# Fitting a minibinder to a helical face of a PTS IIA subunit

How does a small protein grip a surface where greasy, polar and charged groups lie side by side? Covering hydrocarbon is usually favorable, but covering a polar group strips away its water, and the binder must offer something in return. That is the problem on this helical face of the PTS lactose/cellobiose transporter subunit IIA from Coriobacteriales.

The target sequence: MTQNEAQAISLEIIANAGDAFSNFYQAIHSAREGNFNEADRLVEEGKKALNEAHNAQTRMLTEEAQGKDVPVGIIVAHSQDHLMSAILFECVAKEFILLYREKFQTAENQVVSKEVTS

The starting minibinder, 74 residues long: HSHEEELREEIKELIEEAEELIEELAEKGGNPEIVKALKDIVERVKTKFEKGEESLEFLLVRIRFIIAIIYEFL

This is the structural model for those sequences.
């Protein structure tokens, strides 16, 4: 593939990894407010964007596996950093969402207990 | 607070700058696939900014990053 083709695919990876990261970030925010249906929706949107980034990366990997040259440069390297960051952040976001779910469940249980005992 | 309003104004200005820089790249004979890919990234940021669907801090990071990339092609 040409340098321009590899750079264009890399920009597609960056675009989709950015969208994935954004959705995971907003999912944490929604969970912090107690909006767990929205948080779950945002995680699913982030996973879809991550899949699109992976599909773009697969196009480059397929060319390389076929013995074709795949040019490597700074933008190609940056695309891999963005993809890996989004993958890691999905894991982090899921942990924060679990934490907020436990926090809201604990607060709900405490309110119910006080009403019963008063 | 006005901090959020300052972020919104900065992001708006950077989106406009990015759009102008991409047009400059196109006018200078930039590769059409690269121009299209850069426009797509900026449009994604602009859409989320206009709809309020993303953290302003993260939108700022995204738009600053793409501007730096555009300069590499100019």
């Amino acid at each position: 593939m040409t340098q321009n083709e590899a750079q264009a695919i890399s920009l597609e990876i960056i675009a989709n990894a950015g969208d994935a990261f954004s959705n995971f970030y907003q999912a944490i925010h929604s969970a912090r407010e107690g909006n767990f249906n929205e948080a779950d929706r945002l995680v699913e949107e982030g996973k879809k964007a991550l899949n699109e980034a992976h599909n773009a990366q697969t196009r480059m990997l397929t060319e390389e596996a076929q013995g074709k040259d795949v040019p490597v440069g700074i933008i190609v390297a940056h695309s891999q950093d963005h993809l890996m960051s989004a993958i890691l952040f999905e894991c982090v976001a899921k942990e924060f969402i679990l934490l907020y779910r436990e926090k809201f469940q604990t607060a709900e249980n405490q309110v119910v207990s006080k009403e019963v005992t008063s | 607070h006005s901090h959020e309003e300052e972020l919104r104004e900065e992001i708006k200005e950077l989106i406009e700058e990015a759009e102008e820089l991409i047009e400059e790249l196109a006018e200078k004979g930039g590769n059409p696939e690269i121009v299209k890919a850069l426009k797509d990234i900026v449009e994604r940021v602009k859409t989320k900014f206009e709809k309020g669907e993303e953290s302003l801090e993260f939108l700022l990071v995204r738009i600053r990053f793409i501007i730096a990339i555009i300069y590499e092609f100019l």

Every structure and binding effect here comes from computation, and none from measurement. The binder presents its second and third helices and nearby loops to the target. Each design alters the binder and is compared with the reference, the best design so far.

## Arg44→Asn

What happens when Arg44, on the second helix, becomes asparagine? Computed binding goes down. The arginine lies against the target's Ala15, hydrogen-bonds to Asn16 and forms a salt bridge with Asp19. The variant cannot be placed reliably, but a short, neutral amide would give up both reach and charge.

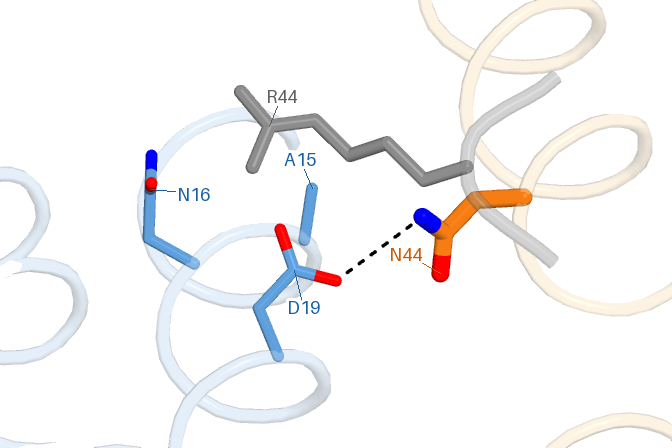
Arg44→Asn beside the target's Ala15, Asn16 and Asp19, with the old side chain gray, the new one orange and target residues blue. Here and below, any dashes link polar atoms that lie close in one sampled model; the text goes by what most predictions agree on, which may be fewer bonds.

## Ile41→Met + Glu53→Ile

How does methionine at 41 fare alongside isoleucine at loop position 53? The prediction is about level, and the reference stays. Ile41 rests on the target's Leu11 and Ala15, while Glu53 only grazes Gln26. Methionine keeps 41 hydrophobic, which may help, but the new arrangement is uncertain and the two effects cannot be separated.

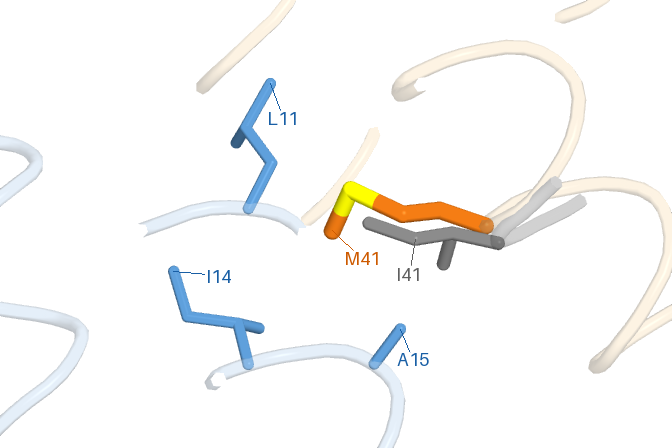
Ile41→Met near the target's Leu11, Ile14 and Ala15.

## Ile34→Glu

What does glutamate do in place of Ile34, early in the second helix? It underperforms in silico. Isoleucine nestles against the target's Gln7, Ala8 and Leu11. No dependable binding geometry emerges for the variant, but a carboxylate probably sits poorly against the hydrocarbon there.

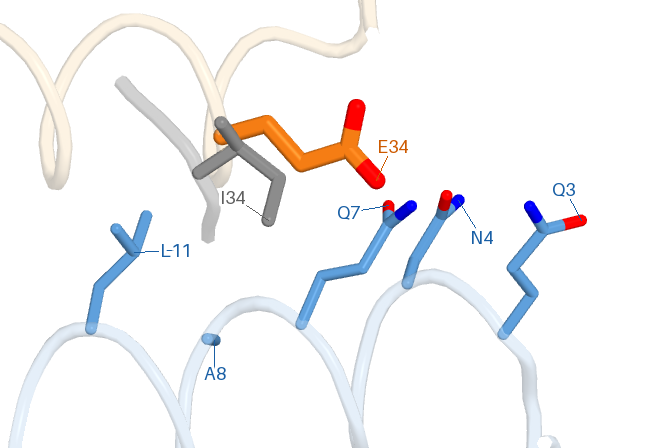
Ile34→Glu with the target's Asn4, Gln7, Ala8 and Leu11.

## Ile34→Met

And methionine at the same position? This too is a predicted loss, with the complex left ill-defined. Hydrophobicity alone is evidently not enough. A flexible, unbranched chain may fit the target's Gln7, Ala8 and Leu11 less snugly than isoleucine does.

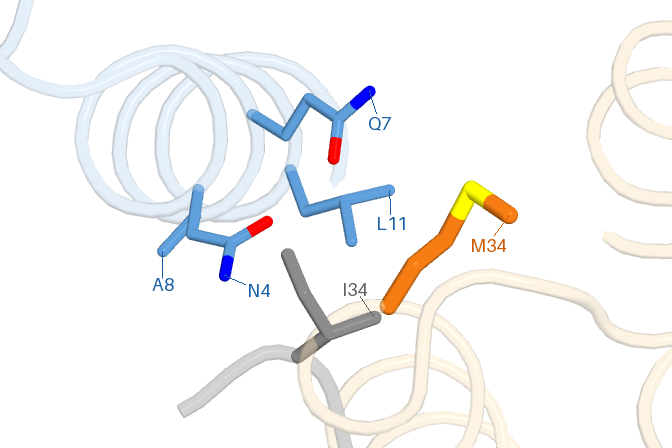
Ile34→Met among the target's Asn4, Gln7, Ala8 and Leu11.

## Arg44→His

How does histidine compare with arginine at 44? Computed binding falls, and the model settles on no clear placement. Histidine can hydrogen-bond, but it is shorter and mostly uncharged at neutral pH. Like asparagine, it probably cannot reproduce arginine's links to the target's Asn16 and Asp19.

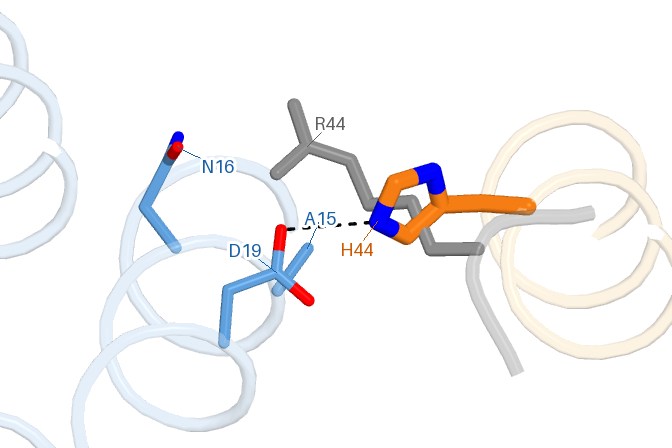
Arg44→His beside the target's Ala15, Asn16 and Asp19.

## Ile41→Leu

What follows from swapping Ile41 for its isomer, leucine? Computed binding holds steady, so isoleucine stays. Leucine keeps the contacts with the target's Leu11 and Ala15 and adds Ile14. Meanwhile the binder's Ile69 trades Leu11 for Ile14, and its Phe65 lets go of Ile14. The hydrophobic contacts seem to be reshuffled without net benefit.

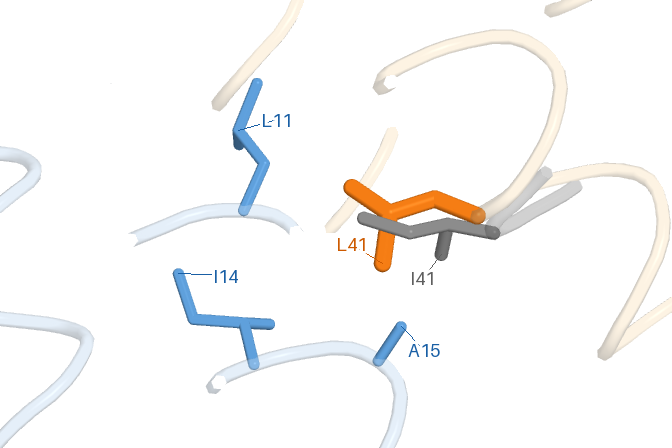
Ile41→Leu against the target's Leu11, Ile14 and Ala15.

## Asn31→His + Arg44→Lys

Where does histidine at loop position 31, together with lysine at 44, leave the design? It underperforms in silico, and its position on the target is unresolved. In the reference, Asn31 touches the target's Asn4. Lysine keeps the charge at 44 but lacks the broad guanidinium group that serves both Asn16 and Asp19. That could matter, though either change might be responsible.

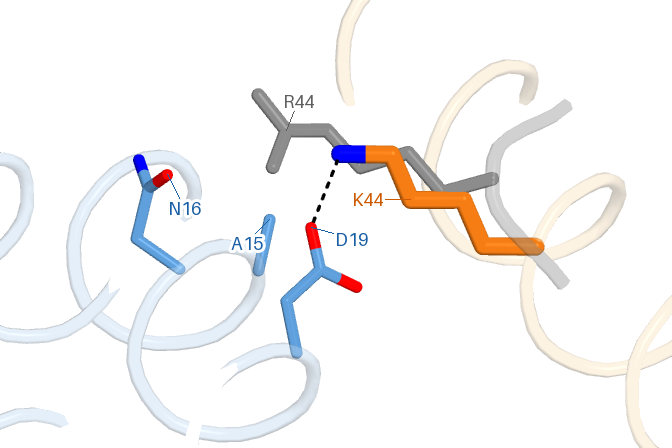
Arg44→Lys near the target's Ala15, Asn16 and Asp19.

## Ile34→Val + Phe58→Trp

What if Ile34 shrinks to valine while Phe58, on the third helix, grows to tryptophan? The result is a predicted loss, without a trustworthy structure. Valine offers less surface to the target's Gln7, Ala8 and Leu11, and tryptophan brings more bulk where phenylalanine meets Phe21 and Ser22. This pair cannot tell us which matters.

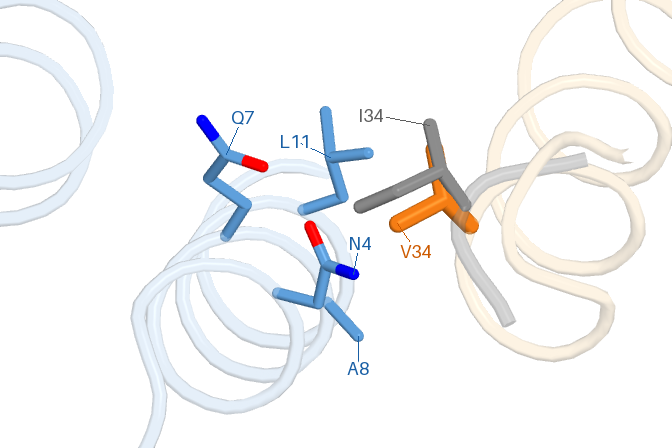
Ile34→Val with the target's Asn4, Gln7, Ala8 and Leu11.

## Ile34→Val

How does the valine do alone? Computed binding goes down again, and the placement remains uncertain. Removing one methylene group is enough, so the previous loss need not be tryptophan's doing. With glutamate, methionine and valine all falling short, the patch around the target's Ala8 seems to favor isoleucine's particular size and shape.

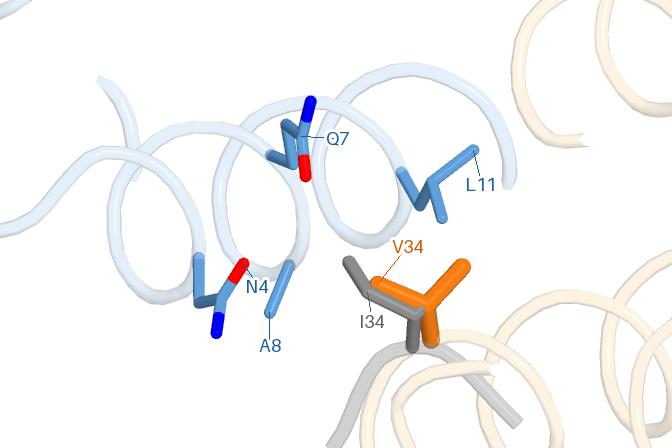
Ile34→Val alongside the target's Asn4, Gln7, Ala8 and Leu11.

## Glu57→Thr

What comes of threonine at 57, on the third helix? The design underperforms in silico. Glu57 has no lasting contact with the target and the variant has no reliable fit, so contacts do not explain this. Threonine's lower helix propensity is one possible cause.

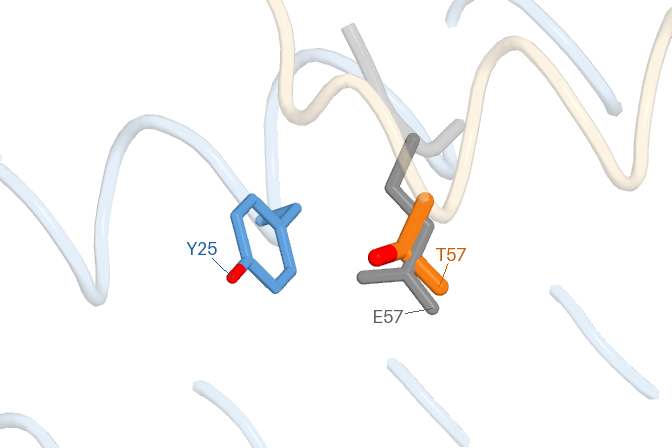
Glu57→Thr, shown with the target's Tyr25.

## Glu33→Ala

What is the effect of trimming Glu33, on the second helix, to alanine? There is no clear predicted change, and the reference stands. Glutamate only brushes the target's Glu5 and Ala8, and alanine just skims Ala8. This position appears to contribute little with either side chain.

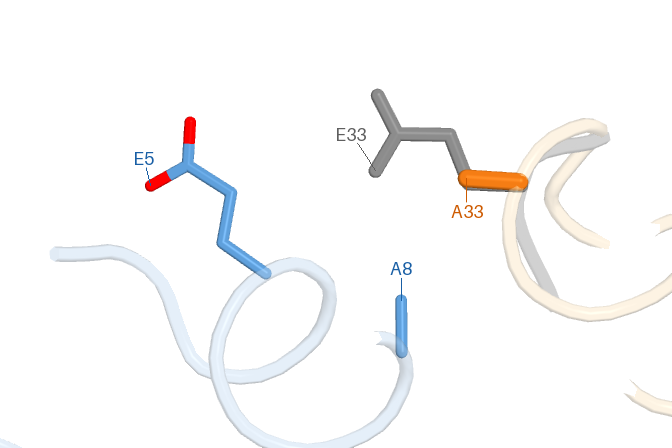
Glu33→Ala near the target's Glu5 and Ala8.

## Lys48→Arg

Does it matter whether lysine or arginine supplies the charge at 48, on the second helix? Arginine brings a predicted gain, and this design becomes the reference. Lysine hardly reaches the target's Asp19, Ser22 and Asn23, whereas arginine forms a salt bridge with Asp19 and leans on Ser22. The binder's Arg62 also gains a hydrogen bond to Ser22. Arginine's extra reach probably lets it join Arg44 and Arg62 around the same carboxylate.

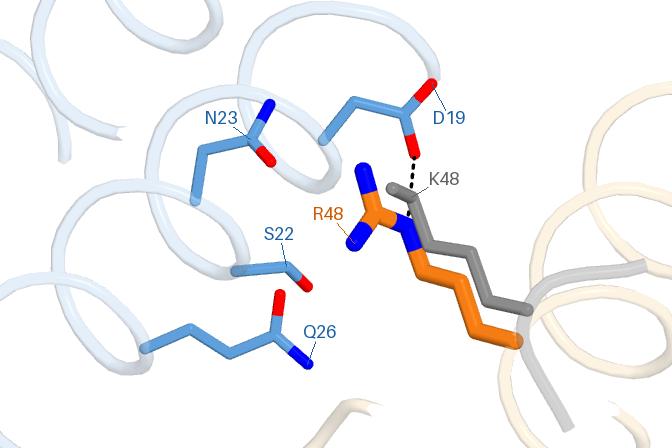
Lys48→Arg with the target's Asp19, Ser22, Asn23 and Gln26.

## Glu53→Leu

With Arg48 in place, how does leucine serve at loop position 53? Computed binding drops. In this reference Glu53 rests against the target's Gln26, but the variant's contacts cannot be established. Isoleucine here was part of a neutral pair in the earlier background, so hydrophobicity alone is not a clear explanation.

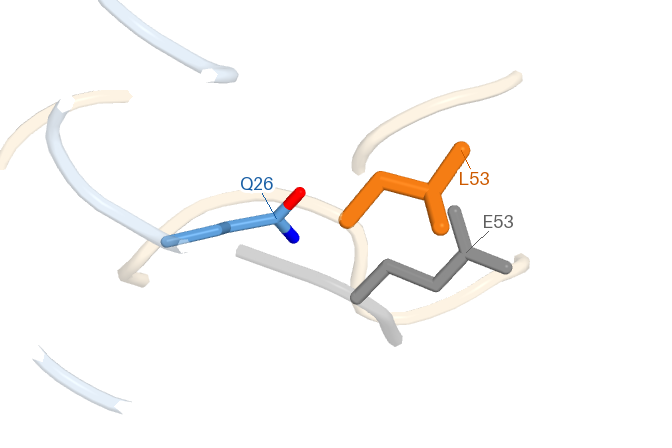
Glu53→Leu near the target's Gln26, with the variant laid onto the earlier design's pose.

## Phe65→Asp

What happens when Phe65, on the third helix, gives way to aspartate? Computed binding goes up sharply, making this the new reference. The ring lay against the target's Ile14, His78 and His82. Aspartate hydrogen-bonds to both histidines and stays snug against His78, while the binder's Ile41 picks up Ile14 and its Ile69 reaches His78. The likely lesson is that these histidines prefer a polar partner to a hydrophobic cover, especially when neighbors keep the hydrocarbon covered.

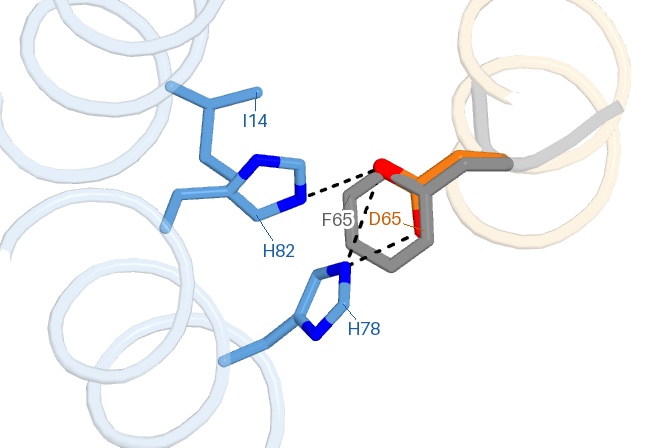
Phe65→Asp beside the target's Ile14, His78 and His82.

## Arg62→Val + Asp65→Arg

How does the third helix fare with valine at 62 and arginine at 65? The predicted loss is large, so Arg62 and Asp65 stay. Arg62 touches the target's Gly18, forms a salt bridge with Asp19, and hydrogen-bonds to Ser22 and the backbone of Ala15. Valine gives all this up and scarcely reaches His82. Arg65 still hydrogen-bonds to both histidines and adds a salt bridge with the target's Asp81.

Elsewhere, the binder's Arg44 loses its bond to Asn16, and contacts around Ser22 and Gln26 rearrange. Losing the Arg62 network is a plausible cause, but the charge reversal at 65 may also contribute.

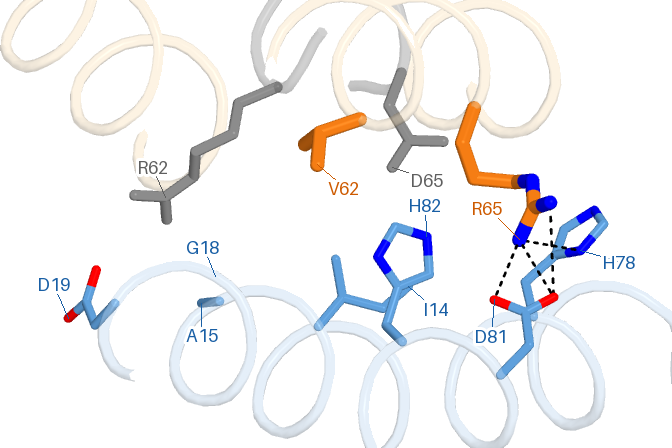
Arg62→Val + Asp65→Arg with the target's Ala15, Gly18, Asp19, His78, Asp81 and His82.

## Phe58→Ile + Phe73→Leu

What if two phenylalanines on the third helix become isoleucine and leucine? The pair outperforms the reference in silico and is kept. Ile58 retains the target's Phe21 and trades Ser22 for Tyr25, while Leu73 keeps Ile75 and releases Gln7. The binder's Arg48 gains a hydrogen bond to Asn23, and Arg62 gains one to the backbone of Gly18. Its Ile34 shifts from Leu11 to Asn4, and Glu54 leaves Ser22. Smaller side chains may let the helices settle more comfortably, though neither change can be credited alone.

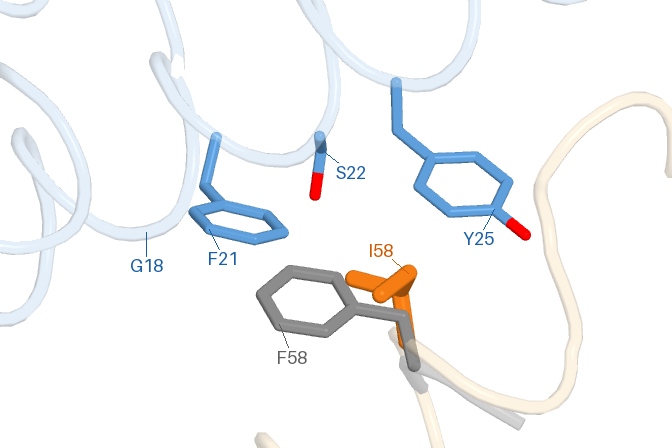
Phe58→Ile near the target's Gly18, Phe21, Ser22 and Tyr25.

## The resulting design

The best design carries Lys48→Arg + Phe58→Ile + Phe65→Asp + Phe73→Leu. It far outperforms the starting binder in silico, and its interface is modelled with confidence.

Its sequence: HSHEEELREEIKELIEEAEELIEELAEKGGNPEIVKALKDIVERVKTRFEKGEESLEILLVRIRDIIAIIYELL

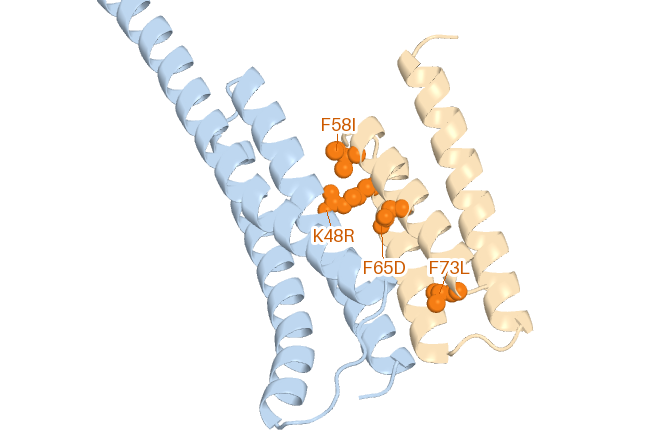
The final complex, with the target pale blue, the binder pale orange and side chains that differ from the start as orange spheres.

## What this target wants from a binder

The predictions favor hydrophobic cover for the target's Leu11, Ile14 and Ala15, supplied collectively by the binder's Ala37, Leu38, Ile41 and Ile69. Leucine does about as well at 41, but position 34, against Asn4, Gln7 and Ala8, prefers isoleucine to glutamate, methionine or valine. The binder's Ile58 and Leu73, favored as a pair, meet Phe21 and Tyr25 at one end of the site and Ile75 at the other.

Around the target's Asp19, the models favor arginines at binder positions 44, 48 and 62, each long enough to pair with the carboxylate and hydrogen-bond nearby. The target's His78 and His82 are best served by aspartate at 65, the largest predicted gain from a single change.

The predictions argue against shortening or neutralizing Arg44, covering the histidines with phenylalanine, and combining Val62 with Arg65. They also disfavor Leu53 and Thr57, for reasons the contacts leave open.